Mutating a nanobody against an actinomycete anti-sigma factor

The target was an anti-sigma factor from Actinomycetes, or possibly one domain of it. Its binding site was mostly helical, with hydrophobic side chains lying among charged ones, and extended to a short loop and the C-terminal tail. All structures and binding outcomes described here were predicted by computation, and none was measured in an assay.

Target sequence: MNEWQGLDDLLRSDPLDPGCDAALDLMDVYLELFLADAAPERRYPGVAAHLRGCPACEEDFRGLLAAVTGA

Starting nanobody (VHH), numbered sequentially along the chain: EVQLVESGGGLVQAGGSLRLFCAASGFTFSDYLMAWLRQAPGKRREWVAMINIKGDIFYADSVKDRFTISRDNAKNTVSLQMNSLKPEDTAIYFCAALRIYPYSPYDYDRHWGQGTQVTVSS

Modelled complex:
Amino acid sequence: MNEWQGLDDLLRSDPLDPGCDAALDLMDVYLELFLADAAPERRYPGVAAHLRGCPACEEDFRGLLAAVTGA
Amino acid sequence: EVQLVESGGGLVQAGGSLRLFCAASGFTFSDYLMAWLRQAPGKRREWVAMINIKGDIFYADSVKDRFTISRDNAKNTVSLQMNSLKPEDTAIYFCAALRIYPYSPYDYDRHWGQGTQVTVSS
């Protein structure tokens, strides 16, 4: 076991959160599952965790939803 | 008392056409994105066509140029014209409504119909 993993876990608030870049890369797939009501949180729990903890990415996701719905 | 009631499903030969209808009640229809989704046996549910509150239309690649979605806000209906049907279009087709709320981070309303079966025979 890498002794640096314990330090990384201590510094992270959610170990499933993949960070902004990974969440943005998956955001279109996450949006497709959301629109299909196909349990996007179960398929991509890391993206779901990131959206709860990152206001900028959550705003990006809400912007995509607004563009699609016309809101 | 929200209701979405699909109709127009049935059995059709490959190459044929069907028109699905969805009648909505119990909510402000013009505030909702309306969608058709489908689920074939053993497969996950997929979106097929959507028409948003501004009238913008989106299709899944698998149905593009064969299916046409339209809405009538005066009659609270959405329809799906399905042409050039293939056996792989066989599924239960669902009408759905989605509204998001811009000031609440996780608020949305989503409603589902009961589904109507479409079976395309070869």

In the starting model, the nanobody's CDR1 and CDR2 lay near target V68 and T69, its framework met the stretch from target E32 to D37, and CDR3 reached both regions. Each design was made from the best sequence so far, called the parent sequence, and was compared with it.

The first design carried R99->K/I100->P in CDR3. R99 had made no consistent contact with the target, while I100 had rested against target L65, A66, T69 and A71. Predicted binding was reduced, and the parent sequence was kept. The variant could not be placed reliably on the target. Proline may have removed hydrophobic contact and bent the loop, although its effect could not be separated from that of the lysine.

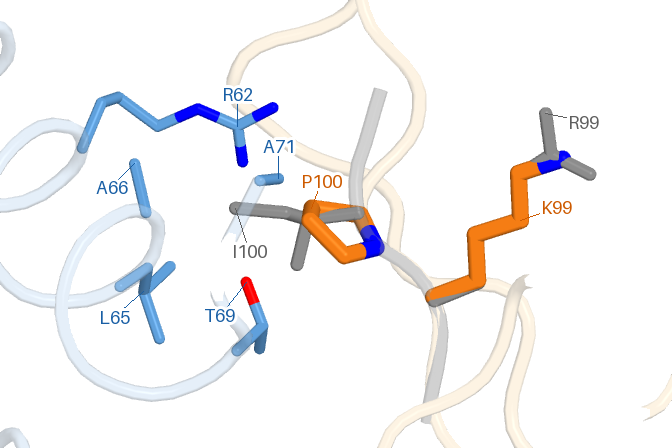
R99->K/I100->P is overlaid on the parent pose near target L65, A66 and T69, with old side chains gray, new ones orange and target residues blue. In every panel, a dashed line is a polar contact in that particular model; the text follows the consensus of the predictions, so the two can differ.

In CDR2, M50->N/F58->Y replaced a methionine that lay against target L35 and a phenylalanine that grazed target V68. This design was far inferior by the score and was dropped. Its binding geometry was uncertain. Both mutations brought polar groups toward hydrophobic target residues, where they might have shed water without finding a hydrogen-bond partner.

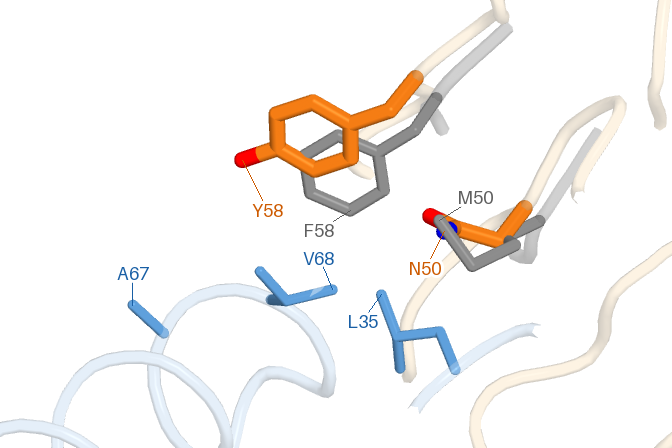
M50->N/F58->Y is shown with target L35, A67 and V68.

The mutation N52->Q lengthened a CDR2 side chain by one methylene. N52 had hydrogen-bonded to the backbone of target V68 and fitted against V68 and T69. Predicted affinity decreased sharply, so asparagine stayed. No dependable pose emerged. Since glutamine offers the same amide group, the result suggested that reach mattered, as it often does when the partner is a backbone atom with little freedom to move.

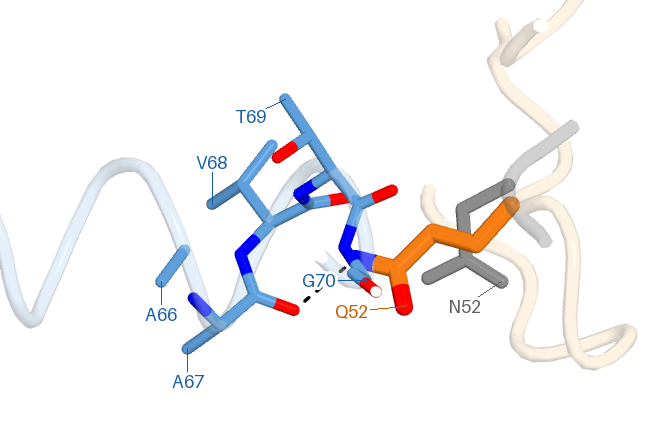
N52->Q appears beside target V68, T69 and G70.

R110->L altered a CDR3 arginine that had formed a salt bridge with target D37 and hydrogen bonds to the backbone of target F34 and L35. By the model, the design was much less likely to bind, and it was set aside. The leucine's contacts could not be established. Arginine suits a helix end, where exposed carbonyls can accept its hydrogen bonds, and leucine probably left both the backbone and the nearby carboxylate unsatisfied.

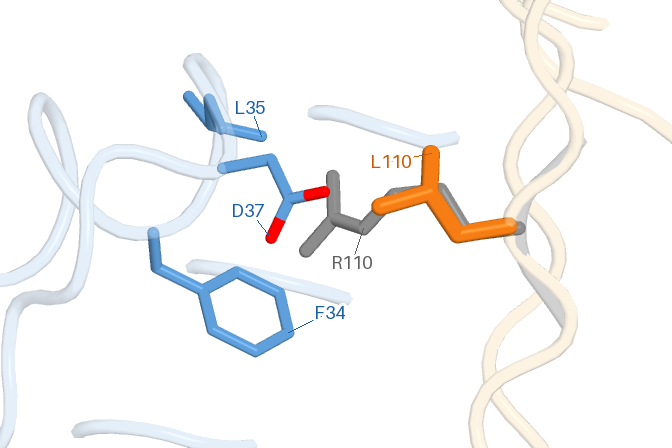
R110->L is superimposed on the parent pose beside target F34, L35 and D37.

Also in CDR3, Y106->Q replaced a tyrosine that had only brushed target L51, R52 and E58. Predicted binding improved, and this design became the parent sequence. The glutamine made just a glancing contact with target E58, while nanobody L98 now settled against target T69. The local contacts did not explain the gain, which may have come from a shift in how the loop sat.

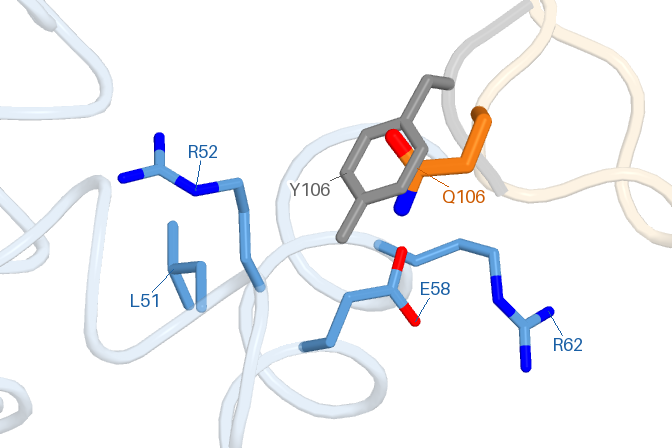
Y106->Q is shown with target L51, R52, E58 and R62.

The next design combined F58->D/P105->R. In the parent sequence, F58 leaned on target V68, and P105 in CDR3 met target E58 and R62. Predicted binding was much weaker, and neither mutation was kept. The model gave no trustworthy arrangement of the complex. Aspartate would be a poor partner for valine, and the new arginine might have been repelled by target R62 despite the neighboring glutamate, so either could have been responsible.

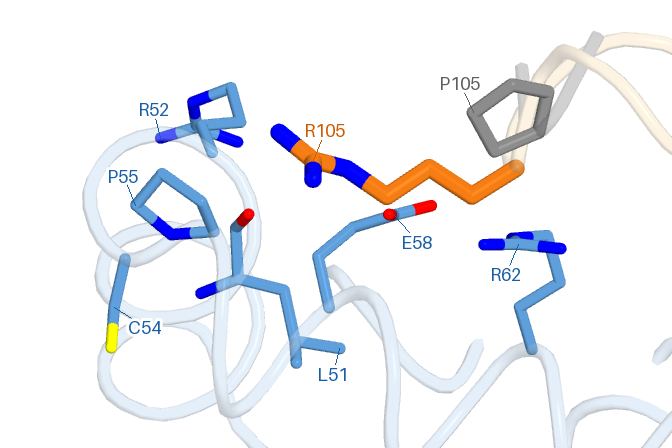
P105->R is laid onto the parent pose near target R52, E58 and R62.

Y108->F removed the hydroxyl from a CDR3 ring that lay against target F34. Predicted affinity decreased greatly, and tyrosine was retained. The phenylalanine still met F34, but a hydrogen bond from the backbone of nanobody P102 to target R62 disappeared. These contacts hardly accounted for so large an effect, although the hydroxyl may have helped to hold the loop's shape.

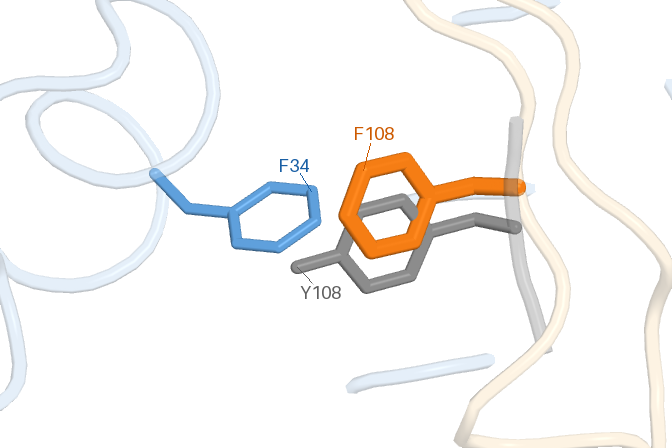
Y108->F appears next to target F34.

M50->V/I53->V shortened two CDR2 side chains. M50 had touched target L35 and V68, while I53 had contacted target G70 and shared a backbone-to-backbone hydrogen bond with target T69. The score rated the design far inferior, leaving the parent sequence in place. Its pose was too uncertain to read. Valine at 50 may have been too short to span the hydrophobic patch, though a cost at 53 could not be excluded.

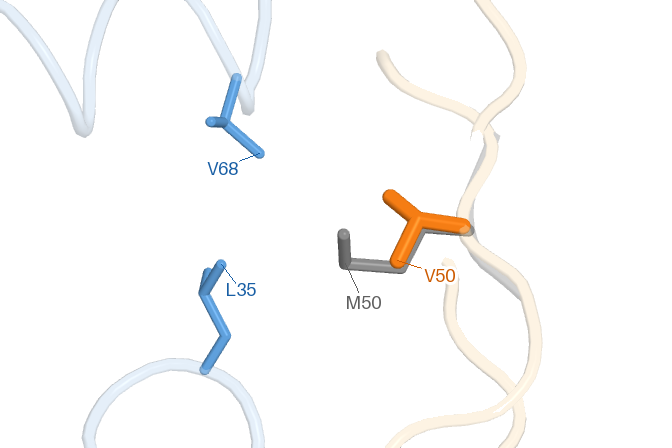
M50->V is overlaid on the parent pose with target L35 and V68.

R110->F put an aromatic ring in place of the arginine, which in this parent sequence lay against target D37 and hydrogen-bonded to the backbone of target F34. Predicted binding was greatly reduced, and the mutation was discarded. As with leucine, no reliable complex was obtained. Together, the two designs suggested that hydrophobic bulk could not stand in for arginine's charge and hydrogen-bond donors.

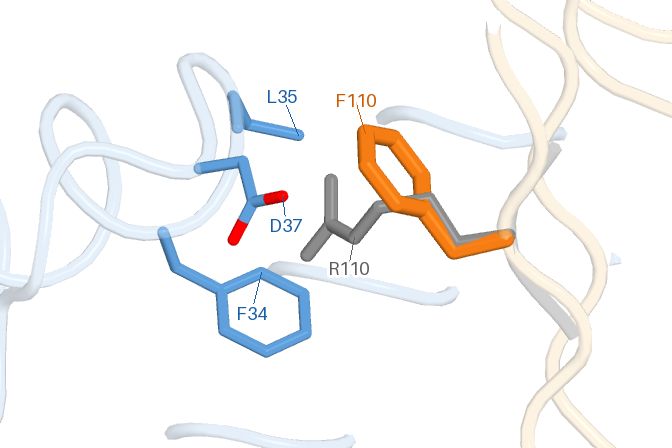
R110->F is drawn on the parent pose near target F34, L35 and D37.

K54->N/P102->R changed a CDR2 lysine that rested on target G70 and a CDR3 proline whose backbone hydrogen-bonded to target R62. The model found this design much less likely to bind, and it was not carried forward. The new contacts were unresolved. Losing proline could have loosened the loop, and arginine would have added positive charge near R62, but neither mutation was tested alone.

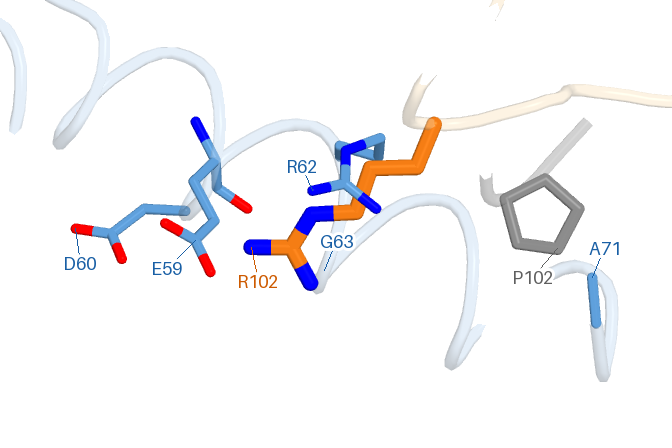
P102->R is superimposed on the parent pose near target E59, D60, R62 and G63.

N52->Y/I100->M involved two residues that both touched target T69. N52 had also hydrogen-bonded to the backbone of target V68, and I100 had reached target L65, A66 and A71. Predicted binding was far weaker, so the parent sequence stood. The variant had no well-defined placement. Tyrosine may, like glutamine, have been too long for position 52, and flexible methionine may have fitted less snugly than isoleucine.

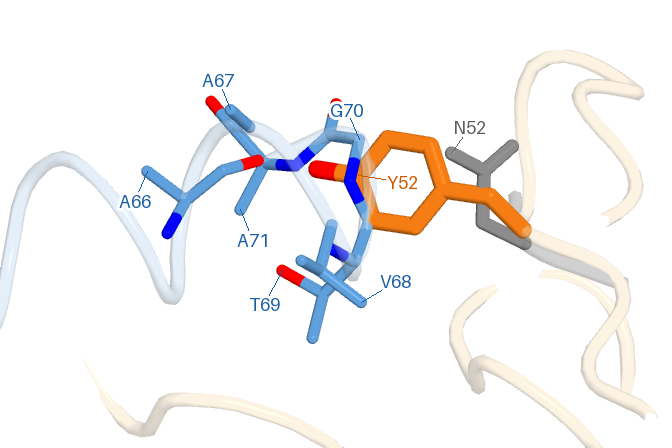
N52->Y is laid onto the parent pose beside target V68, T69 and G70.

With F58->I/Y108->I, isoleucines replaced the rings that contacted target V68 and F34, respectively. Predicted affinity decreased steeply, and both rings were retained. The model did not settle on a binding mode. Hydrophobicity alone was apparently insufficient at one or both positions, perhaps because a branched side chain could not reproduce a ring's reach and flat face.

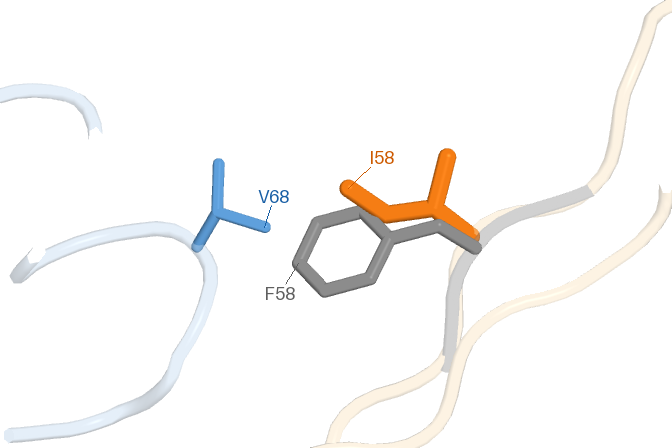
F58->I is overlaid on the parent pose next to target V68.

M50->F/P105->W introduced rings where methionine had met target L35 and V68 and proline had met target E58 and R62. The design was inferior by the score and was not kept. F50 touched only target L35, whereas W105 spread over target F34, F61, R62 and L65 and hydrogen-bonded to E58. Elsewhere, nanobody L98 lost target T69, I100 lost target A66, and P102 lost its hydrogen bond to target R62. The added bulk may have displaced CDR3, gaining local contact at the expense of the wider fit.

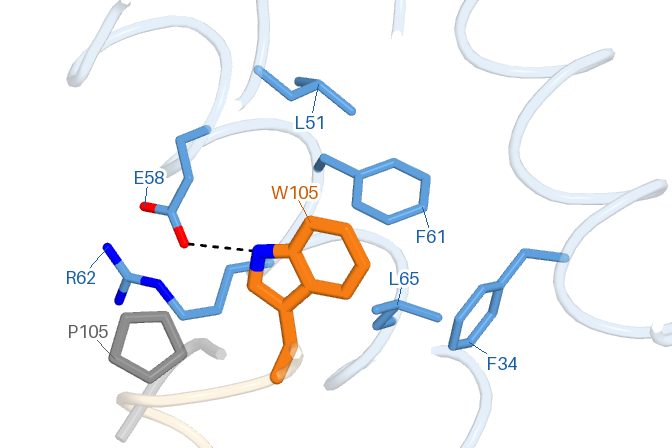
P105->W is shown among target F34, E58, F61, R62 and L65.

P105->V changed the same proline, beside target E58 and R62, on its own. Predicted affinity increased, and the design became the new parent sequence. Valine kept those contacts, added target F61 and L65, and hydrogen-bonded through its backbone to E58. A compact hydrophobic side chain probably reached this helix face without crowding it, and replacing proline also made a backbone NH available.

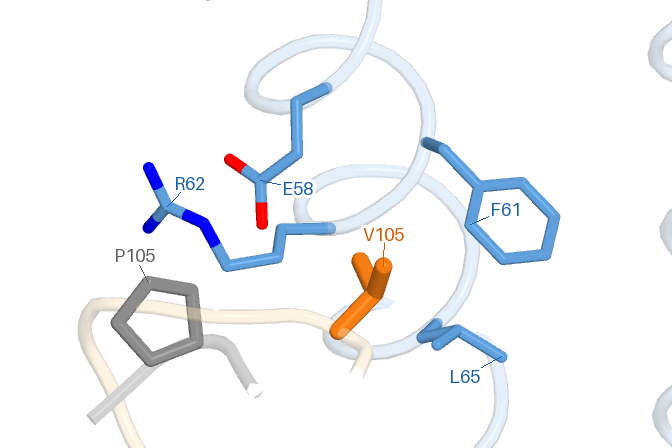
P105->V appears with target E58, F61, R62 and L65, with the earlier nanobody laid onto the new pose.

K54->L/Q106->F replaced the lysine at target G70 and a glutamine that by then only skimmed target R52. Predicted binding was stronger, and both mutations entered the parent sequence. L54 stayed against G70, while F106 lay on target L51 and R52. A ring can cover both a leucine and the aliphatic stem of an arginine, which may have helped. However, the similar tyrosine had been inferior to glutamine by the score, so the gain may have depended on the missing hydroxyl, the neighboring V105 or the leucine at 54.

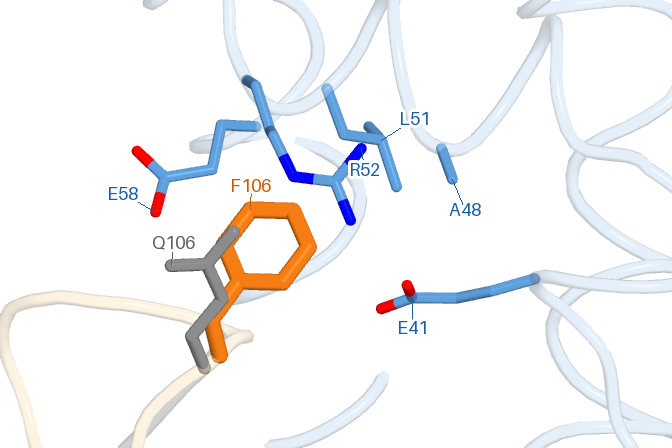
Q106->F is shown near target A48, L51, R52 and E58.

S104->W enlarged a CDR3 serine that had made only marginal contact with target E58 and R62. Predicted binding was reduced, and serine remained. The tryptophan pressed against target E58, but nanobody V105 lost contact with target L65. The large ring seemed to have drawn its neighbor away from a more useful hydrophobic contact.

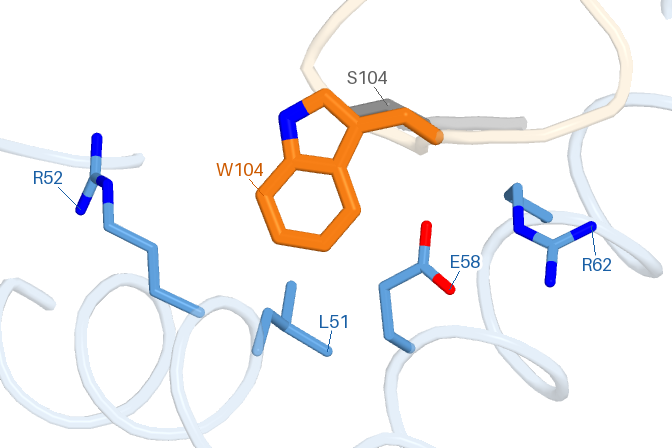
S104->W appears with target L51, R52, E58 and R62.

The best design overall differed from the start by K54->L/P105->V/Y106->F. It was far superior to the starting nanobody by the score, and its interface was predicted with moderate confidence.

Final sequence: EVQLVESGGGLVQAGGSLRLFCAASGFTFSDYLMAWLRQAPGKRREWVAMINILGDIFYADSVKDRFTISRDNAKNTVSLQMNSLKPEDTAIYFCAALRIYPYSVFDYDRHWGQGTQVTVSS

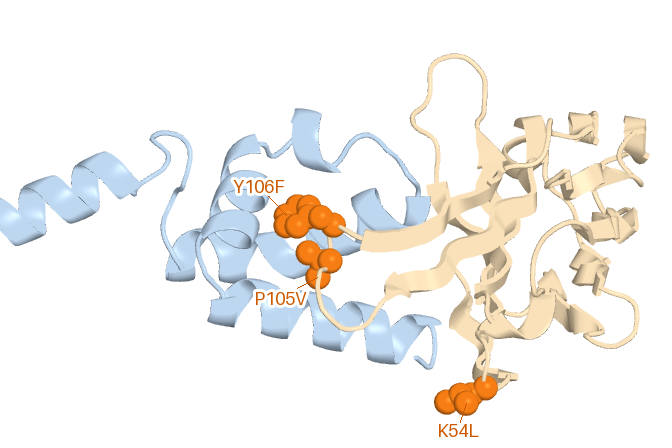
The whole final complex is shown with the target pale blue, the nanobody pale orange and the side chains that differ from the start as orange spheres.

Taken together, the predictions favored a binder that combined well-placed hydrogen bonds to the target backbone with closely fitted hydrophobic contacts. The clearest preferences were for the short amide of N52 at target V68, the charged R110 at target F34 and D37, and Y108, hydroxyl included, against target F34. A compact V105 suited target F61 and L65. On the weaker evidence of paired mutations, the model also favored M50 and F58 around target V68, I100 near target L65 and T69, L54 at target G70, and F106 on target L51 and R52. Framework residues R45, W47 and W112 supplied hydrogen bonds to the target stretch from E32 to D37 but were never varied. The predictions argued against lengthening residue 52, making 110 hydrophobic or placing tryptophan at 104. More tentatively, they disfavored polar groups at 50 and 58, adding a proline at 100 or removing the one at 102, and bulky or charged side chains at 105.